# Shaping a minibinder to the surface of RecX

The binder covers a mostly helical patch of the regulatory protein RecX from Bacillota. A loop in this patch presents a phenylalanine, with tyrosines, glutamines and charged side chains on the surrounding surface.

Target sequence: MIDDMFTEEEKQAALDQAYRFLAQRFLSSYELRQKMKRKQIPSDLIDYVEERLIYYDYINDERLAKQVVSYLMREQKYGAYLIKQKMKQRGLDVPRDIENYDELAAAFRIVDKKYGESISDIPRIKIMNFLKNRGFSMSTITKVCEAYQS

Starting binder, 83 residues: SLQSRVPPLIYLLLLVLIYIRRQLAKQGKSSDEDVEEAVADNEDLRIPITSIADEKGLPDYQAAFKDIMRKYRGPIEELLRES

The two are predicted to dock like this:
Amino acid sequence: MIDDMFTEEEKQAALDQAYRFLAQRFLSSYELRQKMKRKQIPSDLIDYVEERLIYYDYINDERLAKQVVSYLMREQKYGAYLIKQKMKQRGLDVPRDIENYDELAAAFRIVDKKYGESISDIPRIKIMNFLKNRGFSMSTITKVCEAYQS
Amino acid sequence: SLQSRVPPLIYLLLLVLIYIRRQLAKQGKSSDEDVEEAVADNEDLRIPITSIADEKGLPDYQAAFKDIMRKYRGPIEELLRES
């Protein structure tokens, strides 16, 4: 069916374009399709390319999702909410690994890095907004503020 | 072919490294240190390298990057010649 719609040259050119995208960044299926759509590659040809890349294991959304969530958690820069938003923006399902994220440790790390020794001079509301903007839960924010209020 | 001789993730990473080297060459840069700096400045490149570090039990992405560069130097040179 797809072989009747496109020549071997067309199929190979589309694969070559996909390899050029992958040489710049590891991609989800969603991201690959968006980039190929922007190159005005026909939908059926995109389907062909995606199928081949999944078969070769060059596209694997489950694997990429685990890589991305693990990396973002290790960065200790973001609350769980923002990590989830970043992953959804990439077209990735959020692995259950996020349930074990030590969000509180990350919140203490970035507050200490930002304010350090001056933390006692920082108004509570400023600390709360800083953490809220980075996707930390109110439970986490409250615990951080309580730790510095003494 | 090289594509069939290395794990899929490694092959993709080598393609990324070749792309980086080509961009650096346009700036007159060619060293492994220049490549390492470019990787450090790009989160999208650190993610797969950090994942490899985790899989191999290495302490960080820098250790994994050095391991990859050493282990796959021949394959990297092969890809560079093909371009």
């Amino acid at each position: 069916m797809i072989d009747d719609m496109f020549t071997e040259e067309e199929k190979q050119a589309a694969l070559d374009q996909a390899y050029r995208f992958l040489a710049q960044r590891f991609l989800s299926s969603y991201e690959l399709r968006q980039k190929m759509k922007r190159k005005q590659i026909p939908s059926d040809l995109i389907d062909y390319v995606e199928e081949r890349l999944i078969y070769y294991d060059y596209i694997n959304d489950e694997r990429l999702a685990k890589q991305v969530v693990s990396y973002l958690m290790r960065e200790q820069k973001y609350g769980a909410y923002l990590i989830k938003q970043k992953m959804k923006q990439r077209g990735l399902d959020v692995p259950r690994d996020i349930e074990n994220y030590d969000e509180l440790a990350a919140a203490f790390r970035i507050v200490d890095k930002k304010y350090g020794e001056s933390i006692s001079d920082i108004p509570r509301i400023k600390i709360m907004n800083f953490l809220k903007n980075r996707g930390f839960s109110m439970s986490t924010i409250t615990k951080v503020c309580e730790a510095y209020q003494s | 072919s090289l594509q069939s001789r290395v794990p899929p993730l490694i092959y993709l990473l080598l393609l990324v490294l070749i792309y980086i080297r080509r961009q650096l060459a346009k700036q007159g840069k060619s060293s492994d240190e220049d490549v390492e700096e470019a990787v450090a400045d790009n989160e999208d490149l650190r993610i797969p390298i950090t994942s490899i570090a985790d899989e191999k039990g290495l302490p960080d992405y820098q250790a994994a990057f050095k391991d990859i560069m050493r282990k796959y130097r021949g394959p990297i040179e092969e890809l560079l010649r093909e371009s």

Every structure here, and every gain, loss or lack of effect, is a computational estimate rather than a measurement.

At the start, binder helix 1 lies against target Leu22, Ala23, Gln24, Phe26, Asp57 and Tyr58. Binder helix 3 meets target Arg25, Phe26, Gln67, Val68, Tyr71 and Arg74. All substitutions are in the binder. Each trial modifies, and is compared with, the current lead: the best design so far, initially the starting binder.

## Trial 1: p.Pro8Trp

Q: How does p.Pro8Trp, in helix 1, fare?

A: It ranks far worse and is dropped. Pro8 rests against target Asp57 and Tyr58, whereas the variant cannot be placed reliably. The large indole may not fit where the compact proline ring sits.

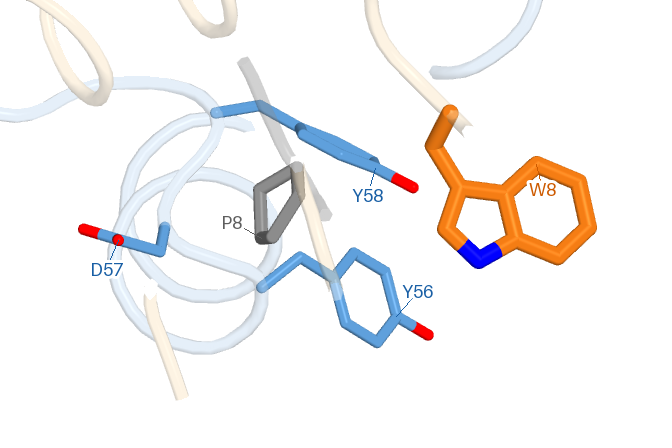
p.Pro8Trp laid onto the earlier pose, with the old side chain gray, the new one orange, and target Tyr56, Asp57 and Tyr58 blue. Each close-up shows one of several predicted models, with close polar atoms joined by dashes; the text goes by what most predictions agree on, which may be fewer bonds.

## Trial 2: p.Glu43Ala

Q: What follows from p.Glu43Ala, in helix 3?

A: The design ranks far worse, so Glu43 stays. Glutamate touches target Tyr71, and alanine removes both reach and charge. With no trustworthy model of the new complex, the contacts leave so large a drop unexplained.

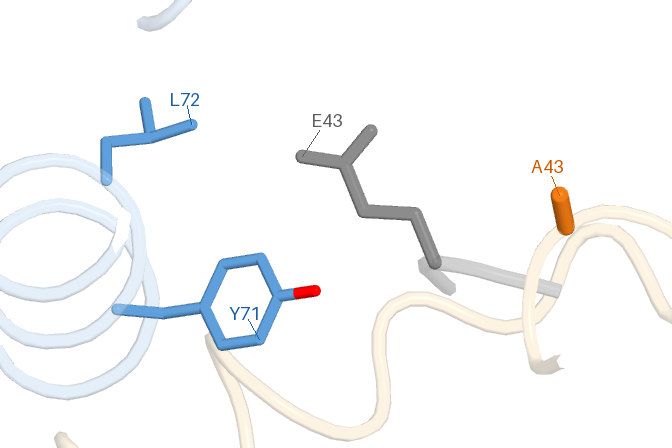
p.Glu43Ala laid onto the earlier pose, beside target Tyr71 and Leu72.

## Trial 3: p.Leu9Ile, p.Tyr11Phe, p.Leu12Phe, p.Leu15Phe

Q: How do these helix 1 substitutions fare together?

A: They rank far worse, and none is kept. In the current lead, Leu9 meets target Phe26, Tyr11 meets target Tyr58, and Leu15 meets target Ala23, while Leu12 nestles among target Leu22, Phe26 and Tyr58. All the replacements are hydrophobic, yet the variant's placement is uncertain, suggesting that shape matters too. No single substitution can be blamed.

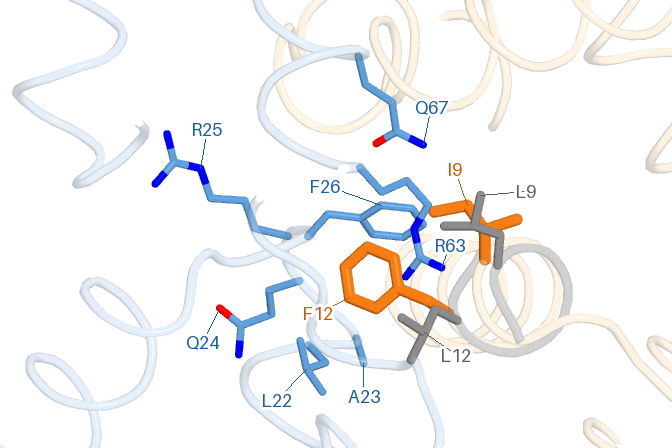
p.Leu12Phe and p.Leu9Ile laid onto the earlier pose, near target Leu22 to Phe26, Arg63 and Gln67.

## Trial 4: p.Gln3Met, p.Val16Trp, p.Asp44Trp, p.Pro48Tyr

Q: What does this set, spanning the N-terminal loop and helices 1 and 3, do?

A: It ranks far worse and is set aside. Methionine cannot reproduce Gln3's hydrogen bonds to target Tyr19 and Tyr58, nor tryptophan Asp44's salt bridge to target Arg25. Large rings also replace Val16, beside target Ala23 and Gln24, and Pro48, beside target Phe26. Lost polar contacts or crowding could be responsible, but no dependable arrangement emerges.

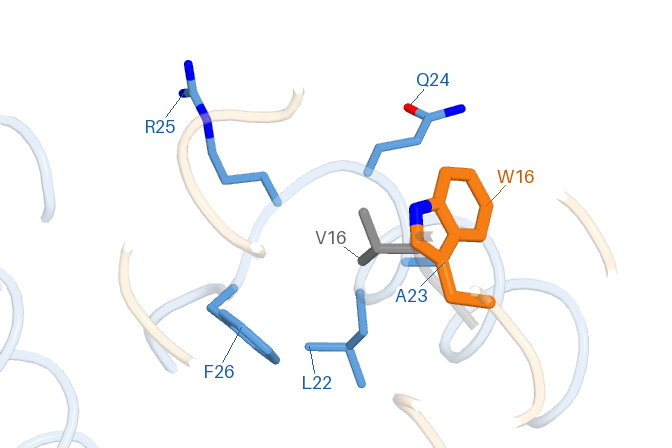
p.Val16Trp with target Leu22 to Phe26.

## Trial 5: p.Tyr19Trp

Q: Where does p.Tyr19Trp, in helix 1, rank?

A: Far worse than the current lead, which stands. Binder Tyr19 lies against target Ala23 and Gln24. The broader indole may be hard to accommodate there, though the variant's position is too uncertain to tell.

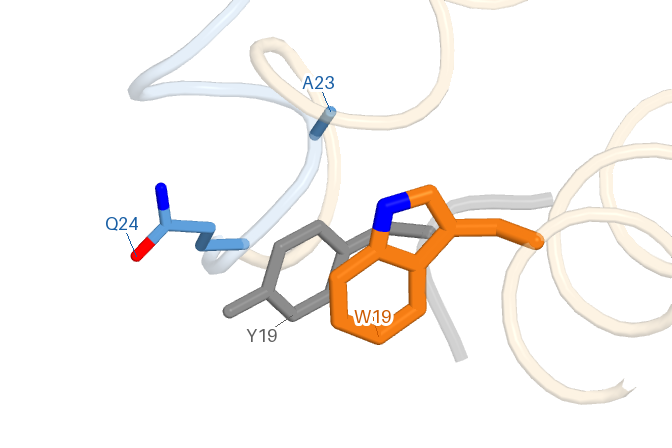
p.Tyr19Trp laid onto the earlier pose, beside target Ala23 and Gln24.

## Trial 6: p.Leu12Ile

Q: What is the effect of p.Leu12Ile, in helix 1?

A: The variant ranks far worse, and leucine is retained. Leu12 fits among target Leu22, Phe26 and Tyr58, but its isomer yields no convincing complex. Isoleucine has the same volume and branches closer to the backbone, so this site probably demands a particular shape.

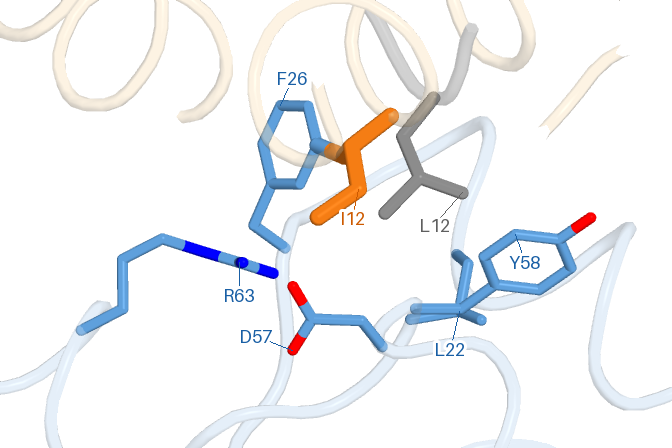
p.Leu12Ile with target Leu22, Phe26, Asp57, Tyr58 and Arg63.

## Trial 7: p.Leu12Gly, p.Leu15Tyr, p.Glu43Leu, p.Pro48Lys

Q: How does this combination across helices 1 and 3 compare?

A: It ranks far worse and is discarded. Glycine removes the side chain between target Leu22, Phe26 and Tyr58, and lysine brings charge to the position facing target Phe26. Tyrosine adds bulk near target Ala23, while leucine replaces the acid by target Tyr71. Any of these could contribute, and the new contacts cannot be established.

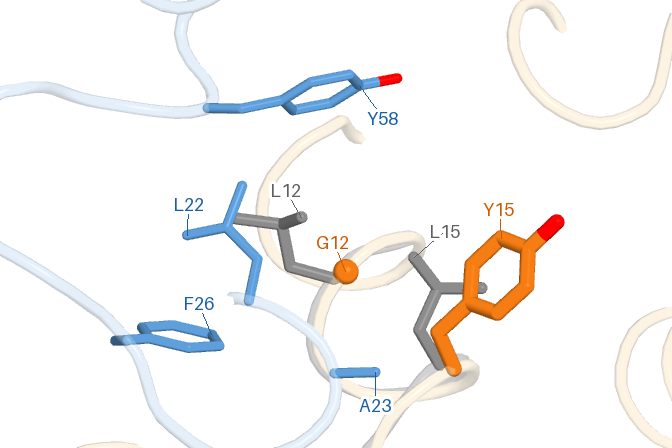
p.Leu12Gly and p.Leu15Tyr laid onto the earlier pose, with target Leu22, Ala23, Phe26 and Tyr58.

## Trial 8: p.Gln3Met, p.Leu15Phe, p.Tyr19Gln, p.Ile47Tyr

Q: What happens when these substitutions are combined?

A: The result ranks far worse, leaving the current lead in place. Ile47, in helix 3, sits against target Gln67, Val68 and Tyr71, where tyrosine may be too long. The set also removes Gln3's hydrogen-bonding amide and reshapes the helix 1 surface facing target Ala23 and Gln24. The variant has no reliable placement, and the causes cannot be separated.

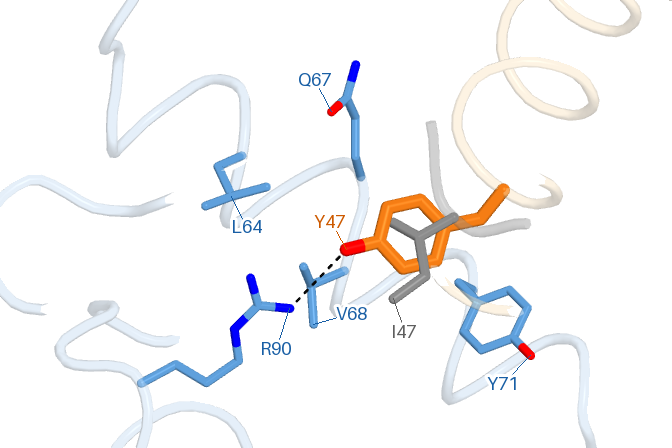
p.Ile47Tyr with target Leu64, Gln67, Val68, Tyr71 and Arg90.

## Trial 9: p.Tyr11Arg

Q: How does the design respond to p.Tyr11Arg, in helix 1?

A: It ranks worse, so Tyr11 remains. Arginine keeps the contact with target Tyr58 and adds a hydrogen bond to it. However, binder Gln3 and Pro8 lose their hold on that tyrosine, including Gln3's hydrogen bond. The neighbors' losses appear to outweigh the local gain.

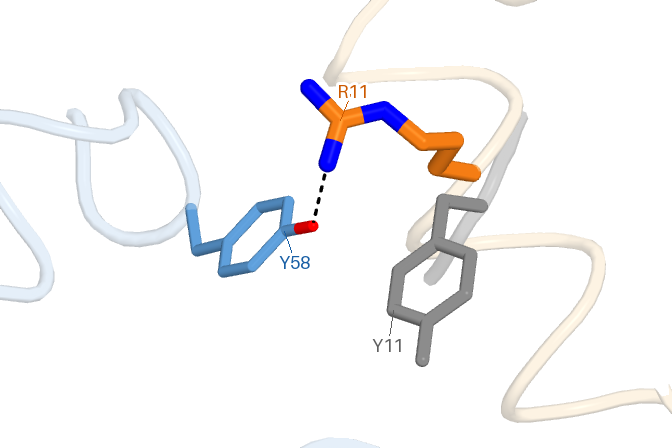
p.Tyr11Arg beside target Tyr58.

## Trial 10: p.Pro48Val

Q: What follows from p.Pro48Val, in helix 3?

A: The variant ranks far better and becomes the current lead. Both side chains touch target Phe26. Elsewhere, binder Asp44 gains a salt bridge to target Arg90, and binder Glu43 leaves target Tyr71. Proline lacks the backbone NH used in helical hydrogen bonding, so valine plausibly steadies the helix while preserving a compact nonpolar contact.

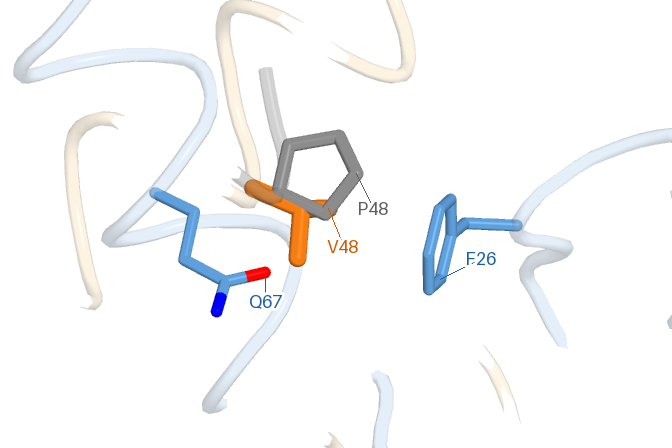
p.Pro48Val with target Phe26 and Gln67.

## Trial 11: p.Leu13Val

Q: Where does p.Leu13Val, in helix 1, rank?

A: About level with the current lead, and it is not adopted. Valine reaches target Phe26 as leucine does. Binder Leu9 loses that ring while binder Asp44 gains it, and binder Tyr19 picks up target Ala23. These shifts may offset one another.

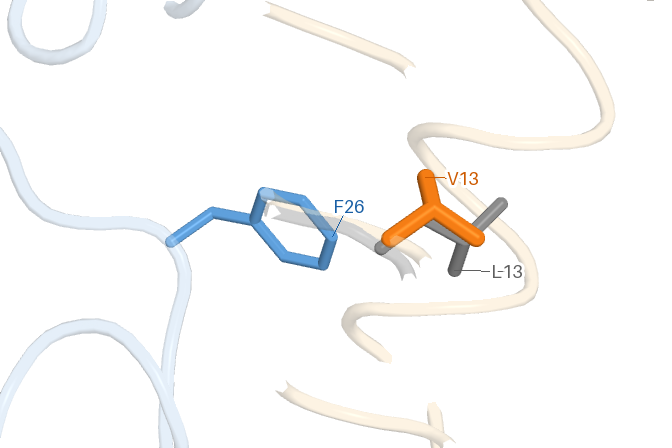
p.Leu13Val beside target Phe26.

## Trial 12: p.Leu9Tyr

Q: How does p.Leu9Tyr, in helix 1, fare?

A: It ranks far worse and is dropped. In the current lead, Leu9 touches target Phe26 and Arg63, but tyrosine keeps only Arg63. Binder Gln3 also loses its hydrogen bond to target Tyr19. New contacts from binder Val16 to target Gln24 and binder Thr50 to target Arg74 apparently do not compensate. The larger ring may shift how the binder sits.

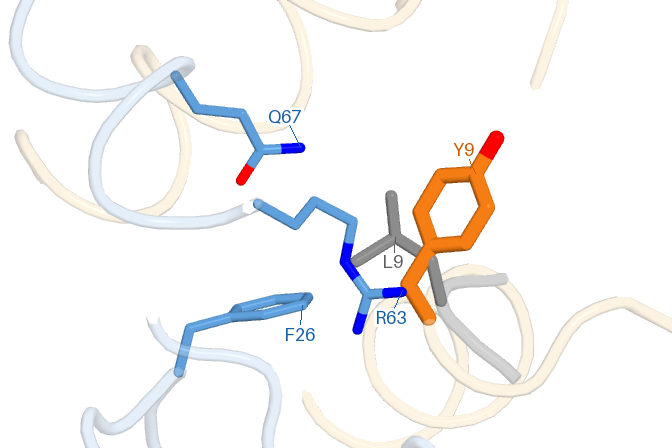
p.Leu9Tyr with target Phe26, Arg63 and Gln67.

## Trial 13: p.Val16Gln

Q: What is the effect of p.Val16Gln, in helix 1?

A: The design ranks better and takes over as the current lead. Valine touches target Ala23 and Phe26. Glutamine extends along target Ala23, Gln24, Arg25 and Phe26, and hydrogen bonds to the backbone of target Leu22 and Arg25. Its amide probably helps by satisfying main-chain groups for which a hydrocarbon offers no partner.

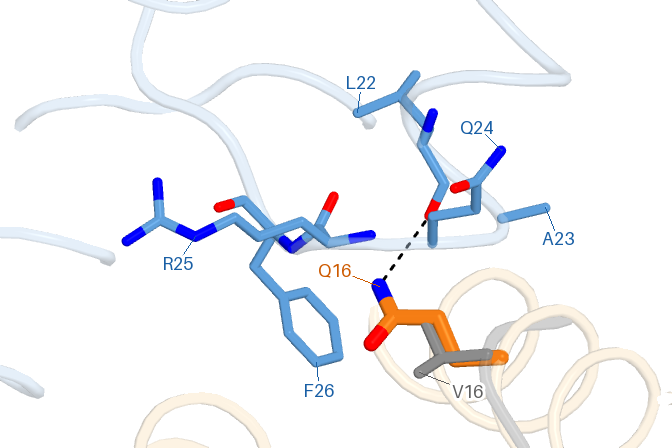
p.Val16Gln with target Leu22 to Phe26.

## Trial 14: p.Pro8Val, p.Leu9His, p.Gln16Ile, p.Glu43Lys

Q: What does this set in helices 1 and 3 do?

A: It ranks far worse, and none of it is carried forward. Val8 preserves proline's contacts, and Lys43 touches target Tyr71 and replaces a like-charge pairing with a salt bridge to target Glu75. However, His9 only grazes target Phe26 and Arg63, and Ile16 cannot make glutamine's hydrogen bonds. Binder Leu12 also loses target Leu22, and binder Ser51 its hydrogen bond to target Gln67. Together, the losses seem to dominate.

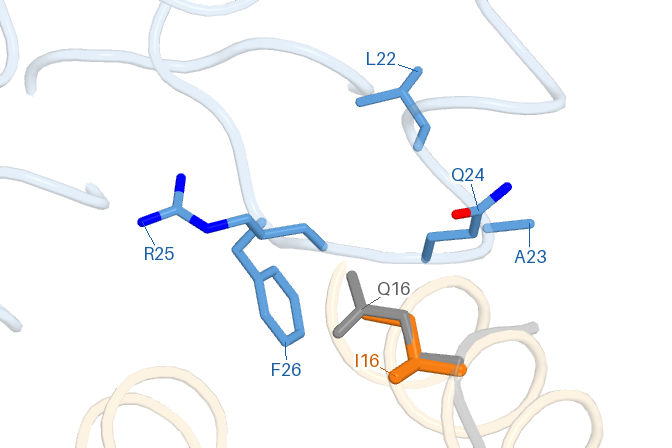
p.Gln16Ile with target Leu22 to Phe26.

## Trial 15: p.Leu13Val

Q: How does p.Leu13Val compare now that Gln16 is present?

A: The ranking is essentially unchanged, and the current lead stays. Either side chain meets target Phe26. Binder Leu45 gains contact with that ring while binder Thr50 loses target Tyr71, perhaps an even trade.

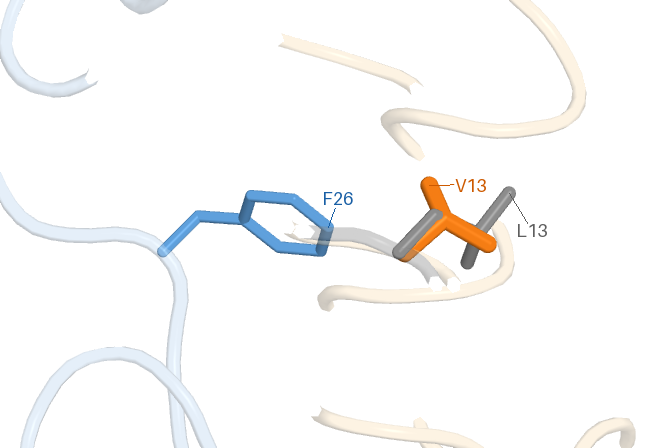
p.Leu13Val next to target Phe26.

## Trial 16: p.Ser51Thr

Q: What happens with p.Ser51Thr, in helix 3?

A: Threonine ranks worse, so serine is kept. Both touch target Gln67, but only serine hydrogen bonds to it. The extra methyl group may turn the hydroxyl away. Binder Thr50 also loses target Tyr71, and binder Leu45 replaces binder Leu13 against target Phe26.

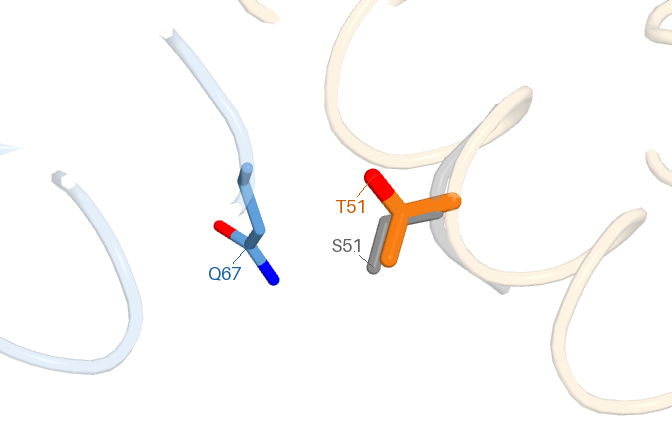
p.Ser51Thr beside target Gln67.

## Trial 17: p.Val48Ile

Q: How does the design respond to p.Val48Ile, in helix 3?

A: It ranks about the same, and Val48 remains. Both residues lean on target Phe26, with no contact changes elsewhere. There seems to be room for an extra carbon but no reward for it.

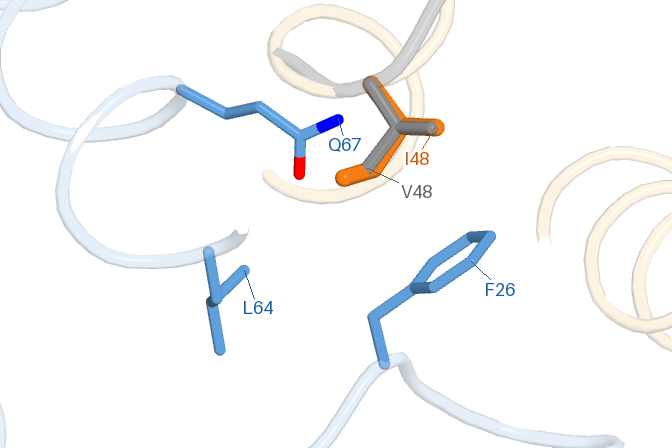
p.Val48Ile with target Phe26, Leu64 and Gln67.

## Trial 18: p.Tyr19Phe

Q: Where does p.Tyr19Phe, in helix 1, rank?

A: Roughly on a par with the current lead, which is retained. Either ring rests against target Gln24, suggesting that the hydroxyl of binder Tyr19 contributes little.

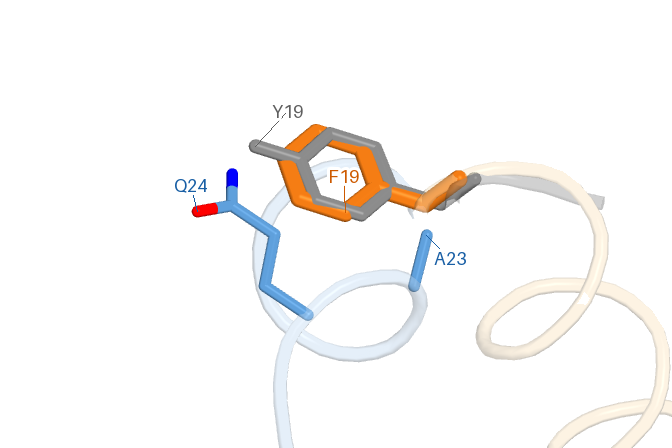
p.Tyr19Phe with target Ala23 and Gln24.

## Trial 19: p.Leu13Val, p.Ile18Val, p.Asp44Asn, p.Ile49Leu

Q: How do these substitutions in helices 1 and 3 fare together?

A: They rank better, and all enter the current lead. Asn44 gives up aspartate's salt bridges to target Arg25 and Arg90. It stays against target Arg25, touches target Phe26 and hydrogen bonds to that phenylalanine's backbone. Val13 still meets target Phe26, while binder positions 18 and 49 have no consistent target contact before or after.

Elsewhere, binder Leu45 gains target Phe26, and binder Glu43 settles against target Tyr71, to which binder Arg46 keeps only its hydrogen bond. The new backbone bond is a plausible contributor, but no trial isolates p.Asp44Asn, so the gain belongs to the set.

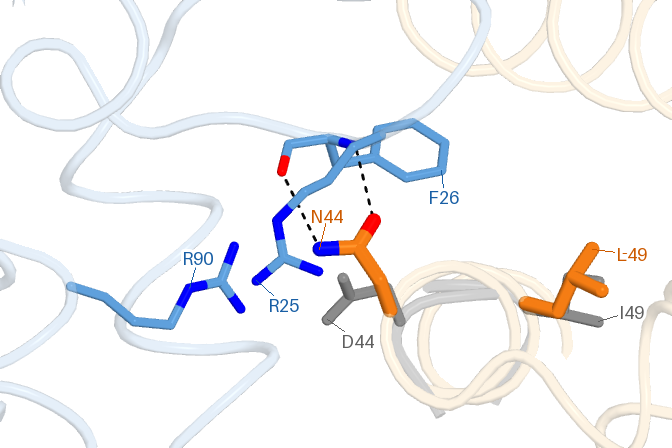
p.Asp44Asn and p.Ile49Leu with target Arg25, Phe26 and Arg90.

## The resulting design

The best design overall carries p.Leu13Val, p.Val16Gln, p.Ile18Val, p.Asp44Asn, p.Pro48Val and p.Ile49Leu. It ranks far better than the start, and its interface is predicted with confidence.

Final sequence: SLQSRVPPLIYLVLLQLVYIRRQLAKQGKSSDEDVEEAVADNENLRIVLTSIADEKGLPDYQAAFKDIMRKYRGPIEELLRES

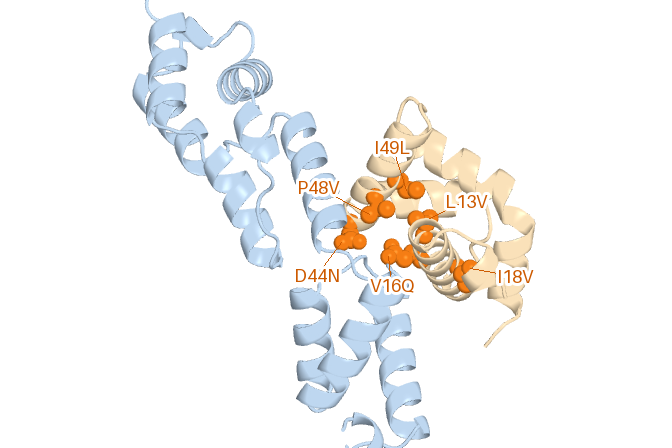
The whole final complex, with the target pale blue, the binder pale orange, and side chains that differ from the start as orange spheres.

## What RecX wants from a binder

The predictions favor aliphatic side chains around target Phe26, supplied by binder positions 9, 12, 13, 45 and 48. Leucine is preferred at 9 and 12, leucine or valine serves at 13, and valine or isoleucine at 48. Binder Ile47 extends the nonpolar surface to target Val68 and Tyr71, though it is never varied alone.

Around this core, they favor well-placed neutral polar groups: binder Gln16 against the target backbone near Leu22, binder Ser51 against target Gln67, and, less certainly, binder Asn44 against the backbone of target Phe26. Binder Gln3, Pro8 and Tyr11 cover target Tyr58, and either tyrosine or phenylalanine suits binder position 19.

In the binder, the predictions argue against proline at 48, tryptophan at 8 or 19, tyrosine at 9, arginine at 11, isoleucine at 12, alanine at 43 and threonine at 51. They also caution against variants that add a hydrogen bond or salt bridge while loosening established contacts elsewhere.